An aspartate on a strand of the target, a TIGR01244 family phosphatase, offers its carboxylate to two loops of the starting nanobody. Around it lie two arginines, several aromatic residues and the end of a helix.

Target sequence: MDIRKLDDTLSVSPQVTPADVEQIAKAGFRTLISNRPEGEGADQPATDELADAARKHGLDWVYMPVAPGNITDADIANFRQFLESAAGPALAFCRTGTRCTKLWAFSNAQRGDIDALLRTAGAAGYDLTDQRERMVGLANTR

Starting nanobody: EVQLVESGGGVVQPGGSLRLSCVASRIAVSLYAMAWYRQTPGNQRDWLATISSSGYLKYADSVKGRFTVSRDNAKNTVYLQMNSLRPEDTALYYCRDLSGLYWGQGTLVTVSS

This is the structural model for those sequences.
């Protein structure tokens, strides 16, 4: 299990397993978010199995799938809205954590310090510097 | 499919109170994070309050101390208790299952003297 903190509200991770969920709950997370579409990989745990494990351990389960090559403005808006409303810290995962980190960066671009967002993502192991132009565009569409 | 039905809206004077209800079908409100939003014409829906499946609460600064979210699992219902209402609280109020991203039809609250 490889949890990478982005801010006080969100951490990200590569794919988690049902066995990881108890430890995720004990670490203080209140929400587990999947950004990974069902059936994307042959060895991917079933979404229902993860959802059941999350609820068993008192986590809110959220399925918010995003295609790896096509994060839409609607995907960003839905993720941003969820982050605003979530009670307690959340952990988001996809295959590697990259989609989750992009969603976080795009969701926060409107609040303005794009360089700080890119540095935070980089410190967590996610190089998003090629996304700067899109983040500038998102900052201008408030 | 999931349905969320809000009720309890109405006209109230400033300083008054209302309790909104959101009755859910096809989901158990005890297993999901549930939230309240409001919307004025021409604006986006504003988040107000969340109750997590484990009972954790979060409030928007604009309503903190005046609004309380709760639920009754036996009635499969989420409530929003609104106290010390102000004219700026006038809006269409919605509940939402955050994990399923479903919206109800809304219930209108009007605060005017």
């Amino acid at each position: 299990m490889d949890i990478r903190k982005l801010d006080d509200t969100l951490s990200v991770s590569p794919q988690v397993t049902p066995a990881d969920v108890e430890q995720i709950a004990k670490a203080g997370f209140r929400t587990l978010i999947s950004n990974r579409p069902e059936g994307e990989g042959a060895d991917q745990p079933a979404t229902d199995e993860l959802a059941d494990a999350a609820r068993k351990h008192g986590l809110d389960w959220v399925y918010m799938p995003v295609a790896p090559g096509n994060i839409t403005d609607a995907d960003i808006a839905n993720f941003r809205q969820f982050l605003e409303s979530a009670a307690g810290p959340a952990l988001a995962f996809c295959r590697t954590g990259t989609r989750c980190t992009k969603l976080w960066a795009f969701s926060n671009a409107q609040r303005g310090d794009i360089d700080a967002l890119l540095r935070t993502a980089g410190a967590a192991g996610y190089d998003l510097t090629d996304q700067r132009e899109r983040m500038v565009g998102l900052a201008n569409t408030r | 499919e999931v349905q969320l039905v809000e009720s309890g809206g109405g006209v109230v004077q400033p300083g008054g109170s209302l309790r909104l209800s959101c009755v859910a079908s096809r989901i158990a409100v005890s297993l999901y994070a549930m939230a309240w939003y409001r919307q004025t014409p021409g604006n986006q829906r504003d988040w107000l309050a969340t109750i997590s499946s484990s009972g954790y609460l979060k409030y928007a600064d604009s309503v903190k101390g005046r609004f309380t979210v709760s639920r009754d699992n036996a009635k499969n219902t989420v409530y929003l208790q609104m106290n010390s209402l102000r004219p700026e609280d006038t809006a269409l109020y919605y509940c939402r299952d955050l994990s399923g991203l479903y919206w109800g039809q809304g219930t209108l609250v009007t605060v005017s003297s």

All structures here are computed, so every effect on binding is a prediction and not a measurement. Numbering is sequential along each chain and follows no antibody scheme. Each candidate is made by mutating the working design, the best nanobody so far.

## Candidate 1

This candidate has tyrosine in place of Leu57 in CDR2 and aspartate in place of Ser99 in CDR3. The leucine grazes target Ala87, and the serine lightly touches target Trp61, Val62 and Tyr63. Set against the working design, its predicted binding is far worse. No reliable pose emerges, and neither mutation can be blamed separately.

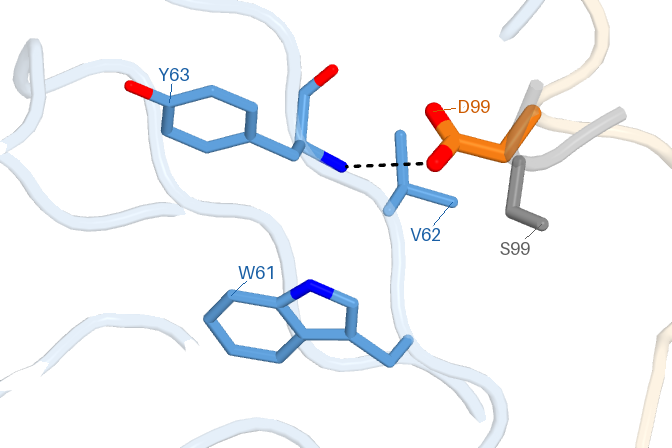
Aspartate (orange) in place of Ser99 (gray), with target Trp61, Val62 and Tyr63 in blue. Throughout, dashed lines are the polar contacts of just the one model drawn; the text counts only contacts that most of the models share.

## Candidate 2

Under evaluation are aspartate in place of Ala28, a CDR1 residue without a lasting contact, and glutamate in place of Ser54, which brushes target Arg30 and Gly58 from CDR2. The result is predicted to bind about as tightly as the working design, which is retained. Glu54 rests against target Gly58, but neither acid finds a charged partner, perhaps explaining the lack of change.

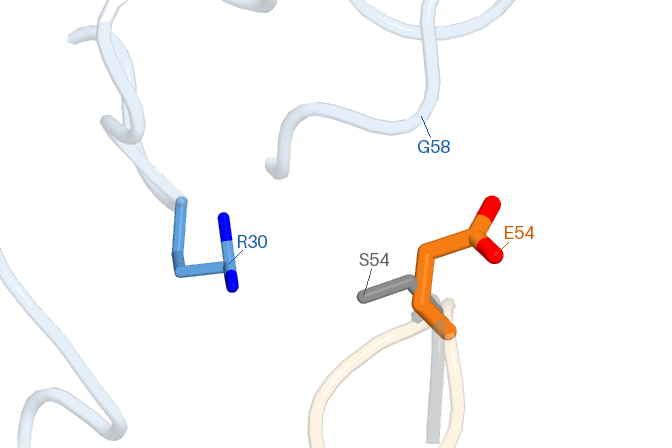
Glutamate in place of Ser54, with target Arg30 and Gly58.

## Candidate 3

Asparagine in place of Tyr56 removes a CDR2 ring that lies against target Arg30. This variant is expected to bind far worse. It cannot be placed confidently on the target. Aromatic rings pack well against arginine, and a short amide probably supplies too little surface.

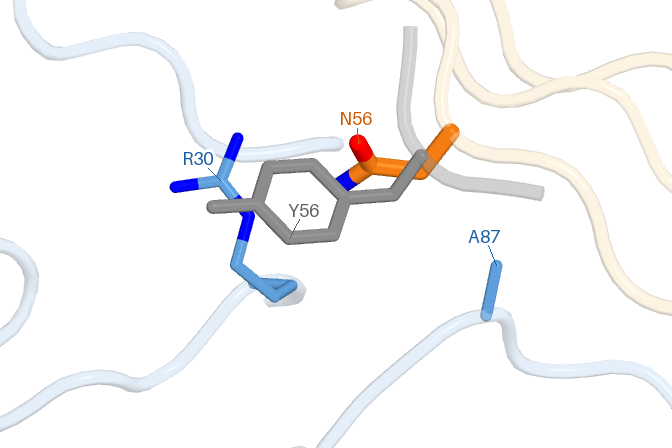
Asparagine in place of Tyr56, with target Arg30 and Ala87.

## Candidate 4

Isoleucine in place of Ala33 in CDR1 accompanies aspartate in place of Ser53 in CDR2. Both original residues hydrogen-bond to target Asp60 through their backbones; the alanine also packs against it, and the serine adds a side-chain bond. The pair severely compromises predicted affinity, leaving no dependable pose. Crowding by isoleucine or repulsion between the aspartates could be responsible.

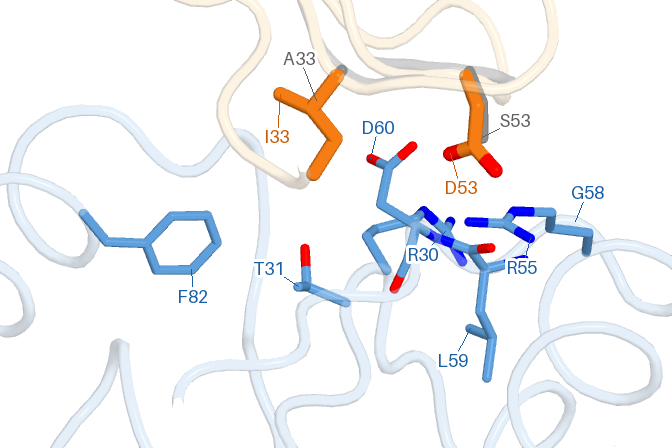
Isoleucine in place of Ala33 and aspartate in place of Ser53, overlaid on the earlier pose, with target Arg55, Gly58 and Asp60.

## Candidate 5

In CDR2, Ser52 lightly touches target Asp60 and Ala87, and Leu57 grazes the latter. With leucine in place of Ser52 and valine in place of Leu57, affinity is predicted to fall sharply. The binding mode becomes uncertain, and the faint original contacts do not explain why.

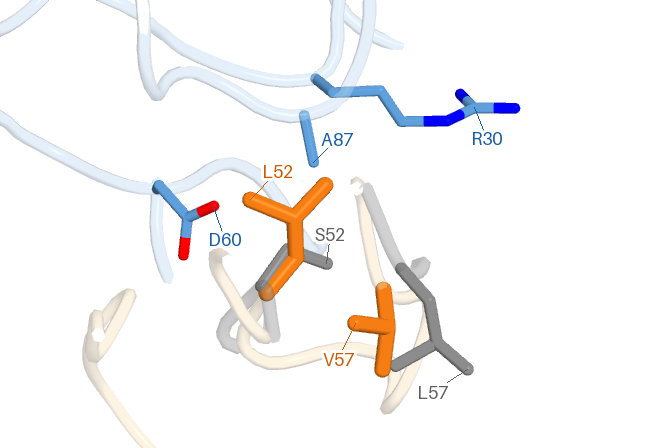
Leucine in place of Ser52 and valine in place of Leu57, overlaid on the earlier pose, with target Arg30, Asp60 and Ala87.

## Candidate 6

Aspartate in place of Leu31, which skims target Arg55 from CDR1, is combined with tyrosine in place of Ser53, the hydrogen-bond partner of target Asp60. Compared with the working design, computed binding is far worse. No credible pose is found. Tyrosine may fit poorly beside target Asp60, although either mutation could cause the loss.

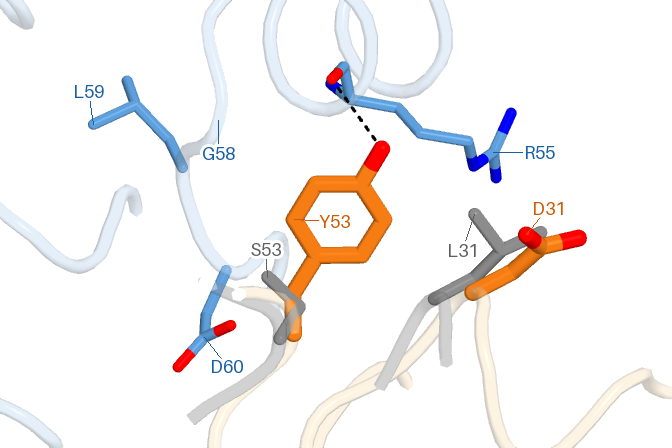
Aspartate in place of Leu31 and tyrosine in place of Ser53, with target Arg55, Gly58 and Asp60.

## Candidate 7

Lys58 in CDR2 hydrogen-bonds to the backbone of target Glu84 and Ala86 and lies against target Ala87. The mutation examined is histidine in place of Lys58, and it gives a much looser predicted binder, without a settled pose. Lysine's long, positive side chain suits the carbonyls exposed at a helix end, whereas histidine probably lacks the reach and charge.

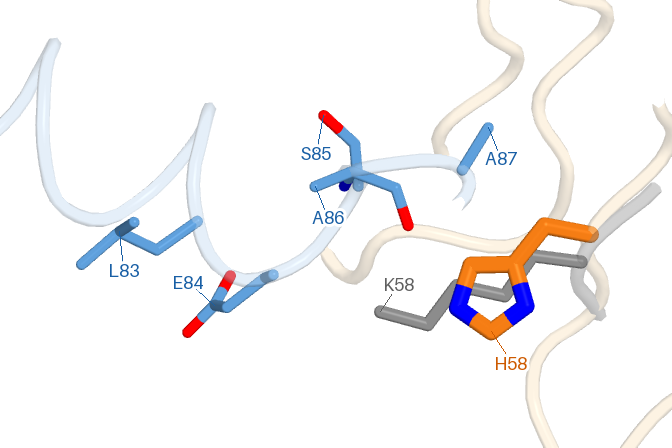
Histidine in place of Lys58, with target Glu84, Ala86 and Ala87.

## Candidate 8

Serine in place of Tyr56 keeps a hydroxyl but removes the ring that meets target Arg30. The prediction for this variant is far weaker binding. Its placement is unreliable, suggesting that a hydroxyl on a short side chain cannot stand in for the ring.

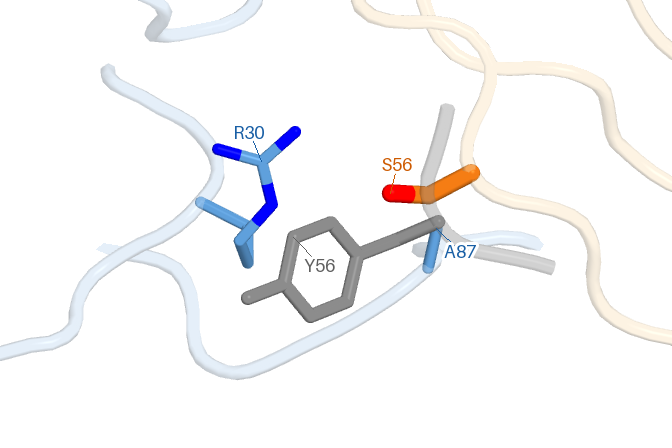
Serine in place of Tyr56, with target Arg30 and Ala87.

## Candidate 9

Proline in place of Tyr56 exchanges the aromatic partner of target Arg30 for a small aliphatic ring. The mutation greatly reduces modelled affinity, and no convincing complex forms. Proline may distort the backbone, but lost packing is the simpler inference, since it also covers asparagine and serine.

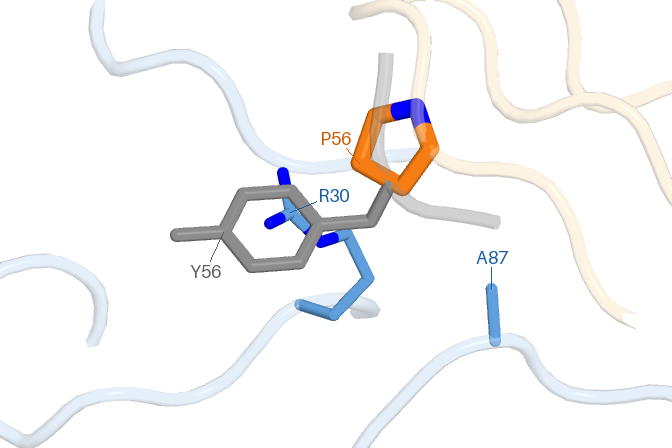
Proline in place of Tyr56, with target Arg30 and Ala87.

## Candidate 10

Ser54 in CDR2 makes only glancing contact with target Arg30 and Gly58. With alanine in place of Ser54, affinity is expected to increase, and this becomes the working design. Ala54 merely brushes target Gly58, so the contacts leave the gain unexplained. Shedding a hydroxyl with no partner on the target may help.

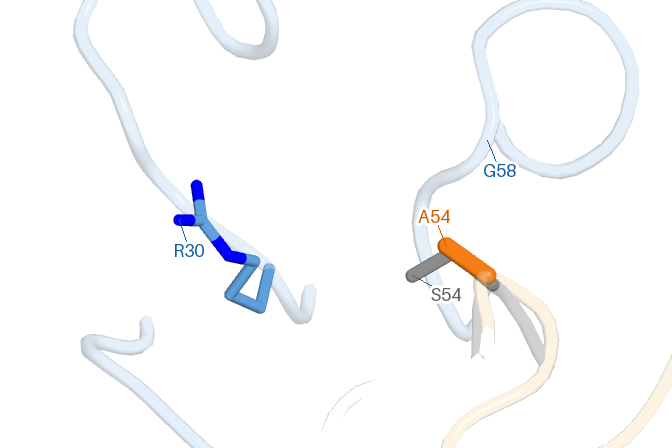
Alanine in place of Ser54, with target Arg30 and Gly58.

## Candidate 11

Tyrosine in place of Gly100 adds a side chain at a CDR3 position with no persistent contact. Against the working design, modelled binding is judged better, and the mutation is carried forward.

Tyr100 packs against target Tyr63. Neighbouring Ser99 now hydrogen-bonds to the backbone of target Trp61 and pairs backbone to backbone with target Tyr63. The backbone of framework Arg45 bonds to target Gln81, while Ala33 loses its bond to target Asp60. The aromatic contact plausibly settles CDR3 along the target strand.

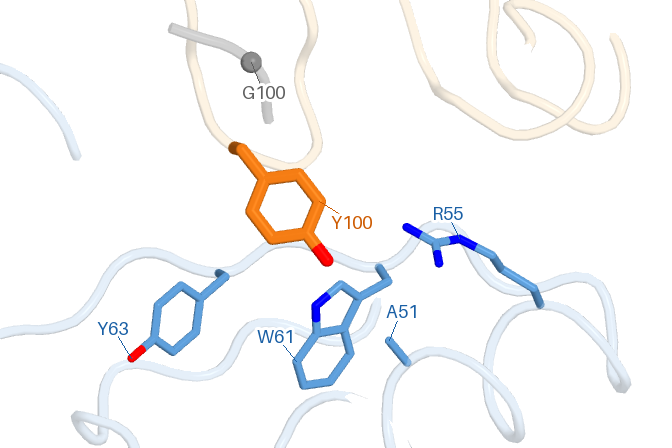
Tyrosine in place of Gly100, with target Arg55, Trp61 and Tyr63.

## Candidate 12

The mutation considered is histidine in place of Ser53, whose hydroxyl and backbone both bond to target Asp60. The resulting binder is predicted to be about as tight as the working design and is not adopted. His53 keeps the backbone bond, packs against target Arg55 and Gly58, and bonds to that arginine's backbone. The backbone of binder Leu31 also engages the arginine. These gains may simply offset the lost hydroxyl bond.

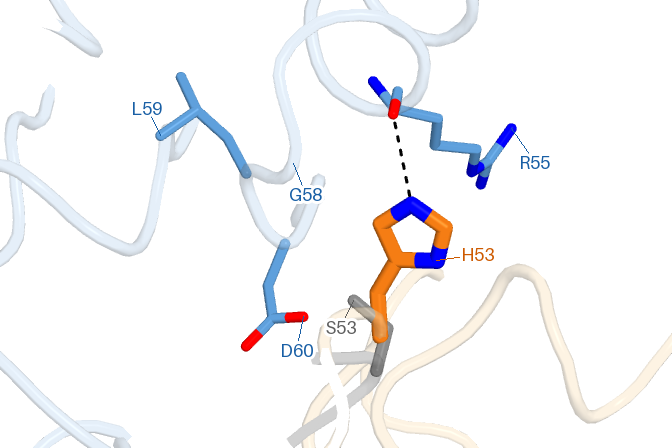
Histidine in place of Ser53, with target Arg55, Gly58 and Asp60.

## Candidate 13

Histidine in place of Ser53, beside target Asp60, returns together with asparagine in place of Tyr32, a CDR1 residue lying against target Arg55. This variant is predicted to bind better, and both mutations enter the working design.

Asn32 hydrogen-bonds to target Arg55, His53 repeats its earlier contacts, and Leu31 both bonds to and packs against the same arginine. Because histidine alone is neutral, asparagine appears to supply the gain, at least alongside His53. Its compact amide may let the arginine nestle among these residues.

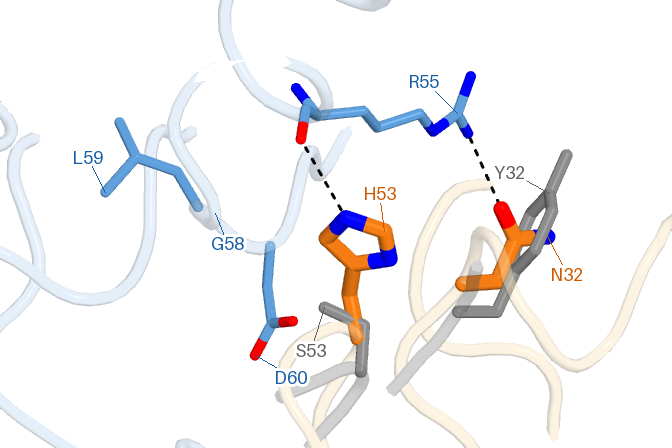
Asparagine in place of Tyr32 and histidine in place of Ser53, with target Arg55, Gly58 and Asp60.

## Candidate 14

Histidine in place of Ala54 enlarges a CDR2 residue that just reaches target Gly58 and Asp60. The mutation lowers predicted affinity and is set aside. His54 bonds to the backbone of target Gly58, and framework Tyr37 to target Ser85. However, His53 loses its bond to target Arg55, and Tyr56 trades target Arg30 for Ala87. The ring seems to win its contact at its neighbours' expense.

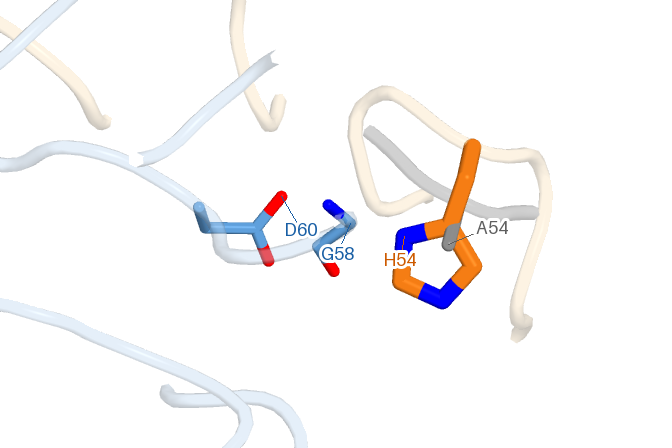
Histidine in place of Ala54, with target Gly58 and Asp60.

## Candidate 15

In CDR3, Ser99 bonds to the target backbone at Trp61 through its hydroxyl and at Tyr63 through its main chain. With alanine in place of Ser99, affinity is expected to stay about level, and serine is retained. Only the main-chain bond survives, which suggests that the hydroxyl adds little.

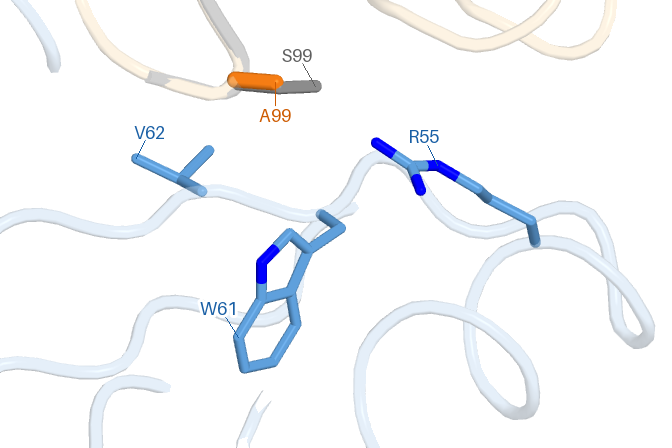
Alanine in place of Ser99, with target Arg55, Trp61 and Val62.

## Candidate 16

Threonine in place of Ala33 and aspartate in place of Tyr100 alter residues that rest against target Asp60 and Tyr63, respectively. Relative to the working design, predicted binding is far worse.

Thr33 hydrogen-bonds to target Asp60 and binder Arg96 to target Gln81, but Asp100 holds no steady contact. Packing also disappears between Leu31 and target Arg55, and between Leu98 and target Phe82. The new polar bonds probably cannot repay the lost packing, though the two mutations cannot be separated.

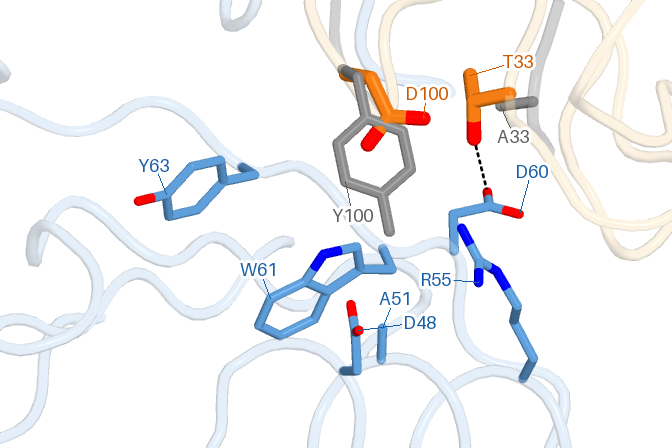
Threonine in place of Ala33 and aspartate in place of Tyr100, with target Arg55, Asp60 and Tyr63.

## Candidate 17

The mutations assessed are tyrosine in place of Leu31, which packs against and bonds to target Arg55, and tryptophan in place of Leu98, the CDR3 partner of target Phe82. The result is a much looser binder in the prediction.

Tyr31 still engages target Arg55, while Trp98 spreads over target Met64, Gln81 and Phe82 and bonds to target Ser85. Ala33 regains its bond to target Asp60. Yet Asn32 leaves target Arg55 for Asp60 and Trp61, and binder Ser99 loses its bonds to the target strand. The added bulk may displace both loops.

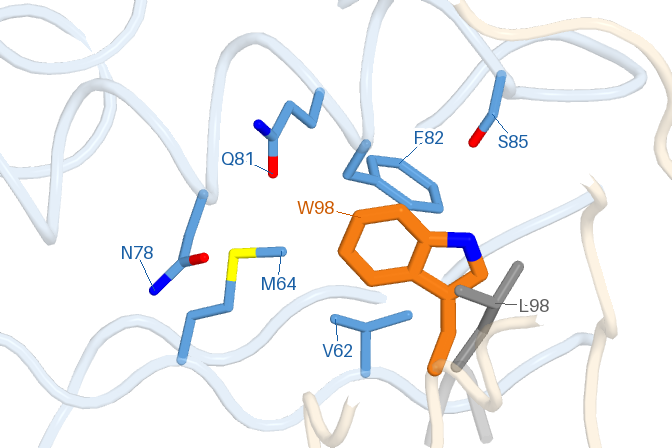
Tryptophan in place of Leu98, with target Met64, Gln81, Phe82 and Ser85.

## Candidate 18

Ser52 in CDR2 sits at the margin of contact with target Asp60 and Ala87. With arginine in place of Ser52, computed affinity drops steeply.

Arg52 forms a salt bridge with target Asp60, packs against target Arg30, Asp60 and Ala87, and bonds to the backbone of target Arg30, but the two arginines' charges come close. His53 loses its bond to target Arg55 and its packing with target Gly58, and Tyr56 parts from target Arg30. Repulsion and crowding likely outweigh the salt bridge.

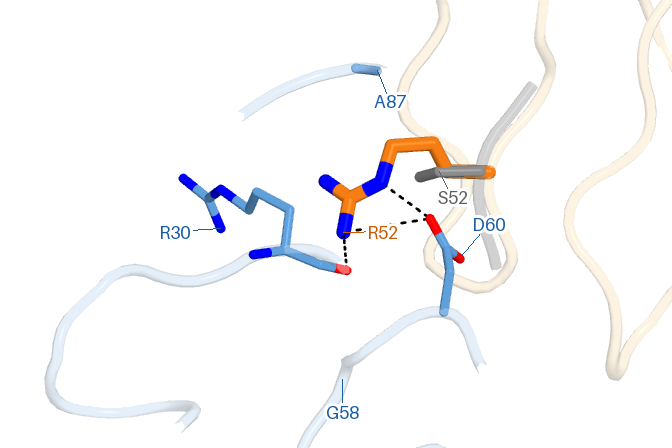
Arginine in place of Ser52, with target Arg30, Asp60 and Ala87.

## What the predictions favor

The best design is candidate 13, predicted to bind far better than the start. It carries asparagine in place of Tyr32, histidine in place of Ser53, alanine in place of Ser54 and tyrosine in place of Gly100.

Final nanobody: EVQLVESGGGVVQPGGSLRLSCVASRIAVSLNAMAWYRQTPGNQRDWLATISHAGYLKYADSVKGRFTVSRDNAKNTVYLQMNSLRPEDTALYYCRDLSYLYWGQGTLVTVSS

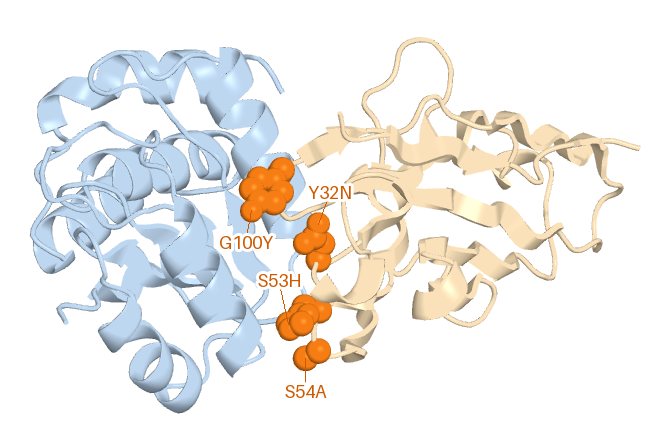
The final complex, with the target pale blue, the binder pale orange and side chains that differ from the start as orange spheres.

The predictions favor a binder that surrounds target Arg55 with Leu31, a compact hydrogen-bonding residue at 32 and His53, while Ala33 and the backbone at 53 meet target Asp60. They favor aromatic rings at 56 and 100, against target Arg30 and Tyr63, and a long cation at 58 for the helix end, where framework Trp47 and Thr50 also make contact. Leu98 covers target Phe82, serine or alanine at 99 pairs with the target strand, and alanine suits position 54.

They disfavor short replacements for Tyr56, histidine at 54 or 58, and arginine at 52 beside target Arg30. Enlarging 31 and 98 together also fares poorly, consistent with new contacts being worth little here when they displace existing ones.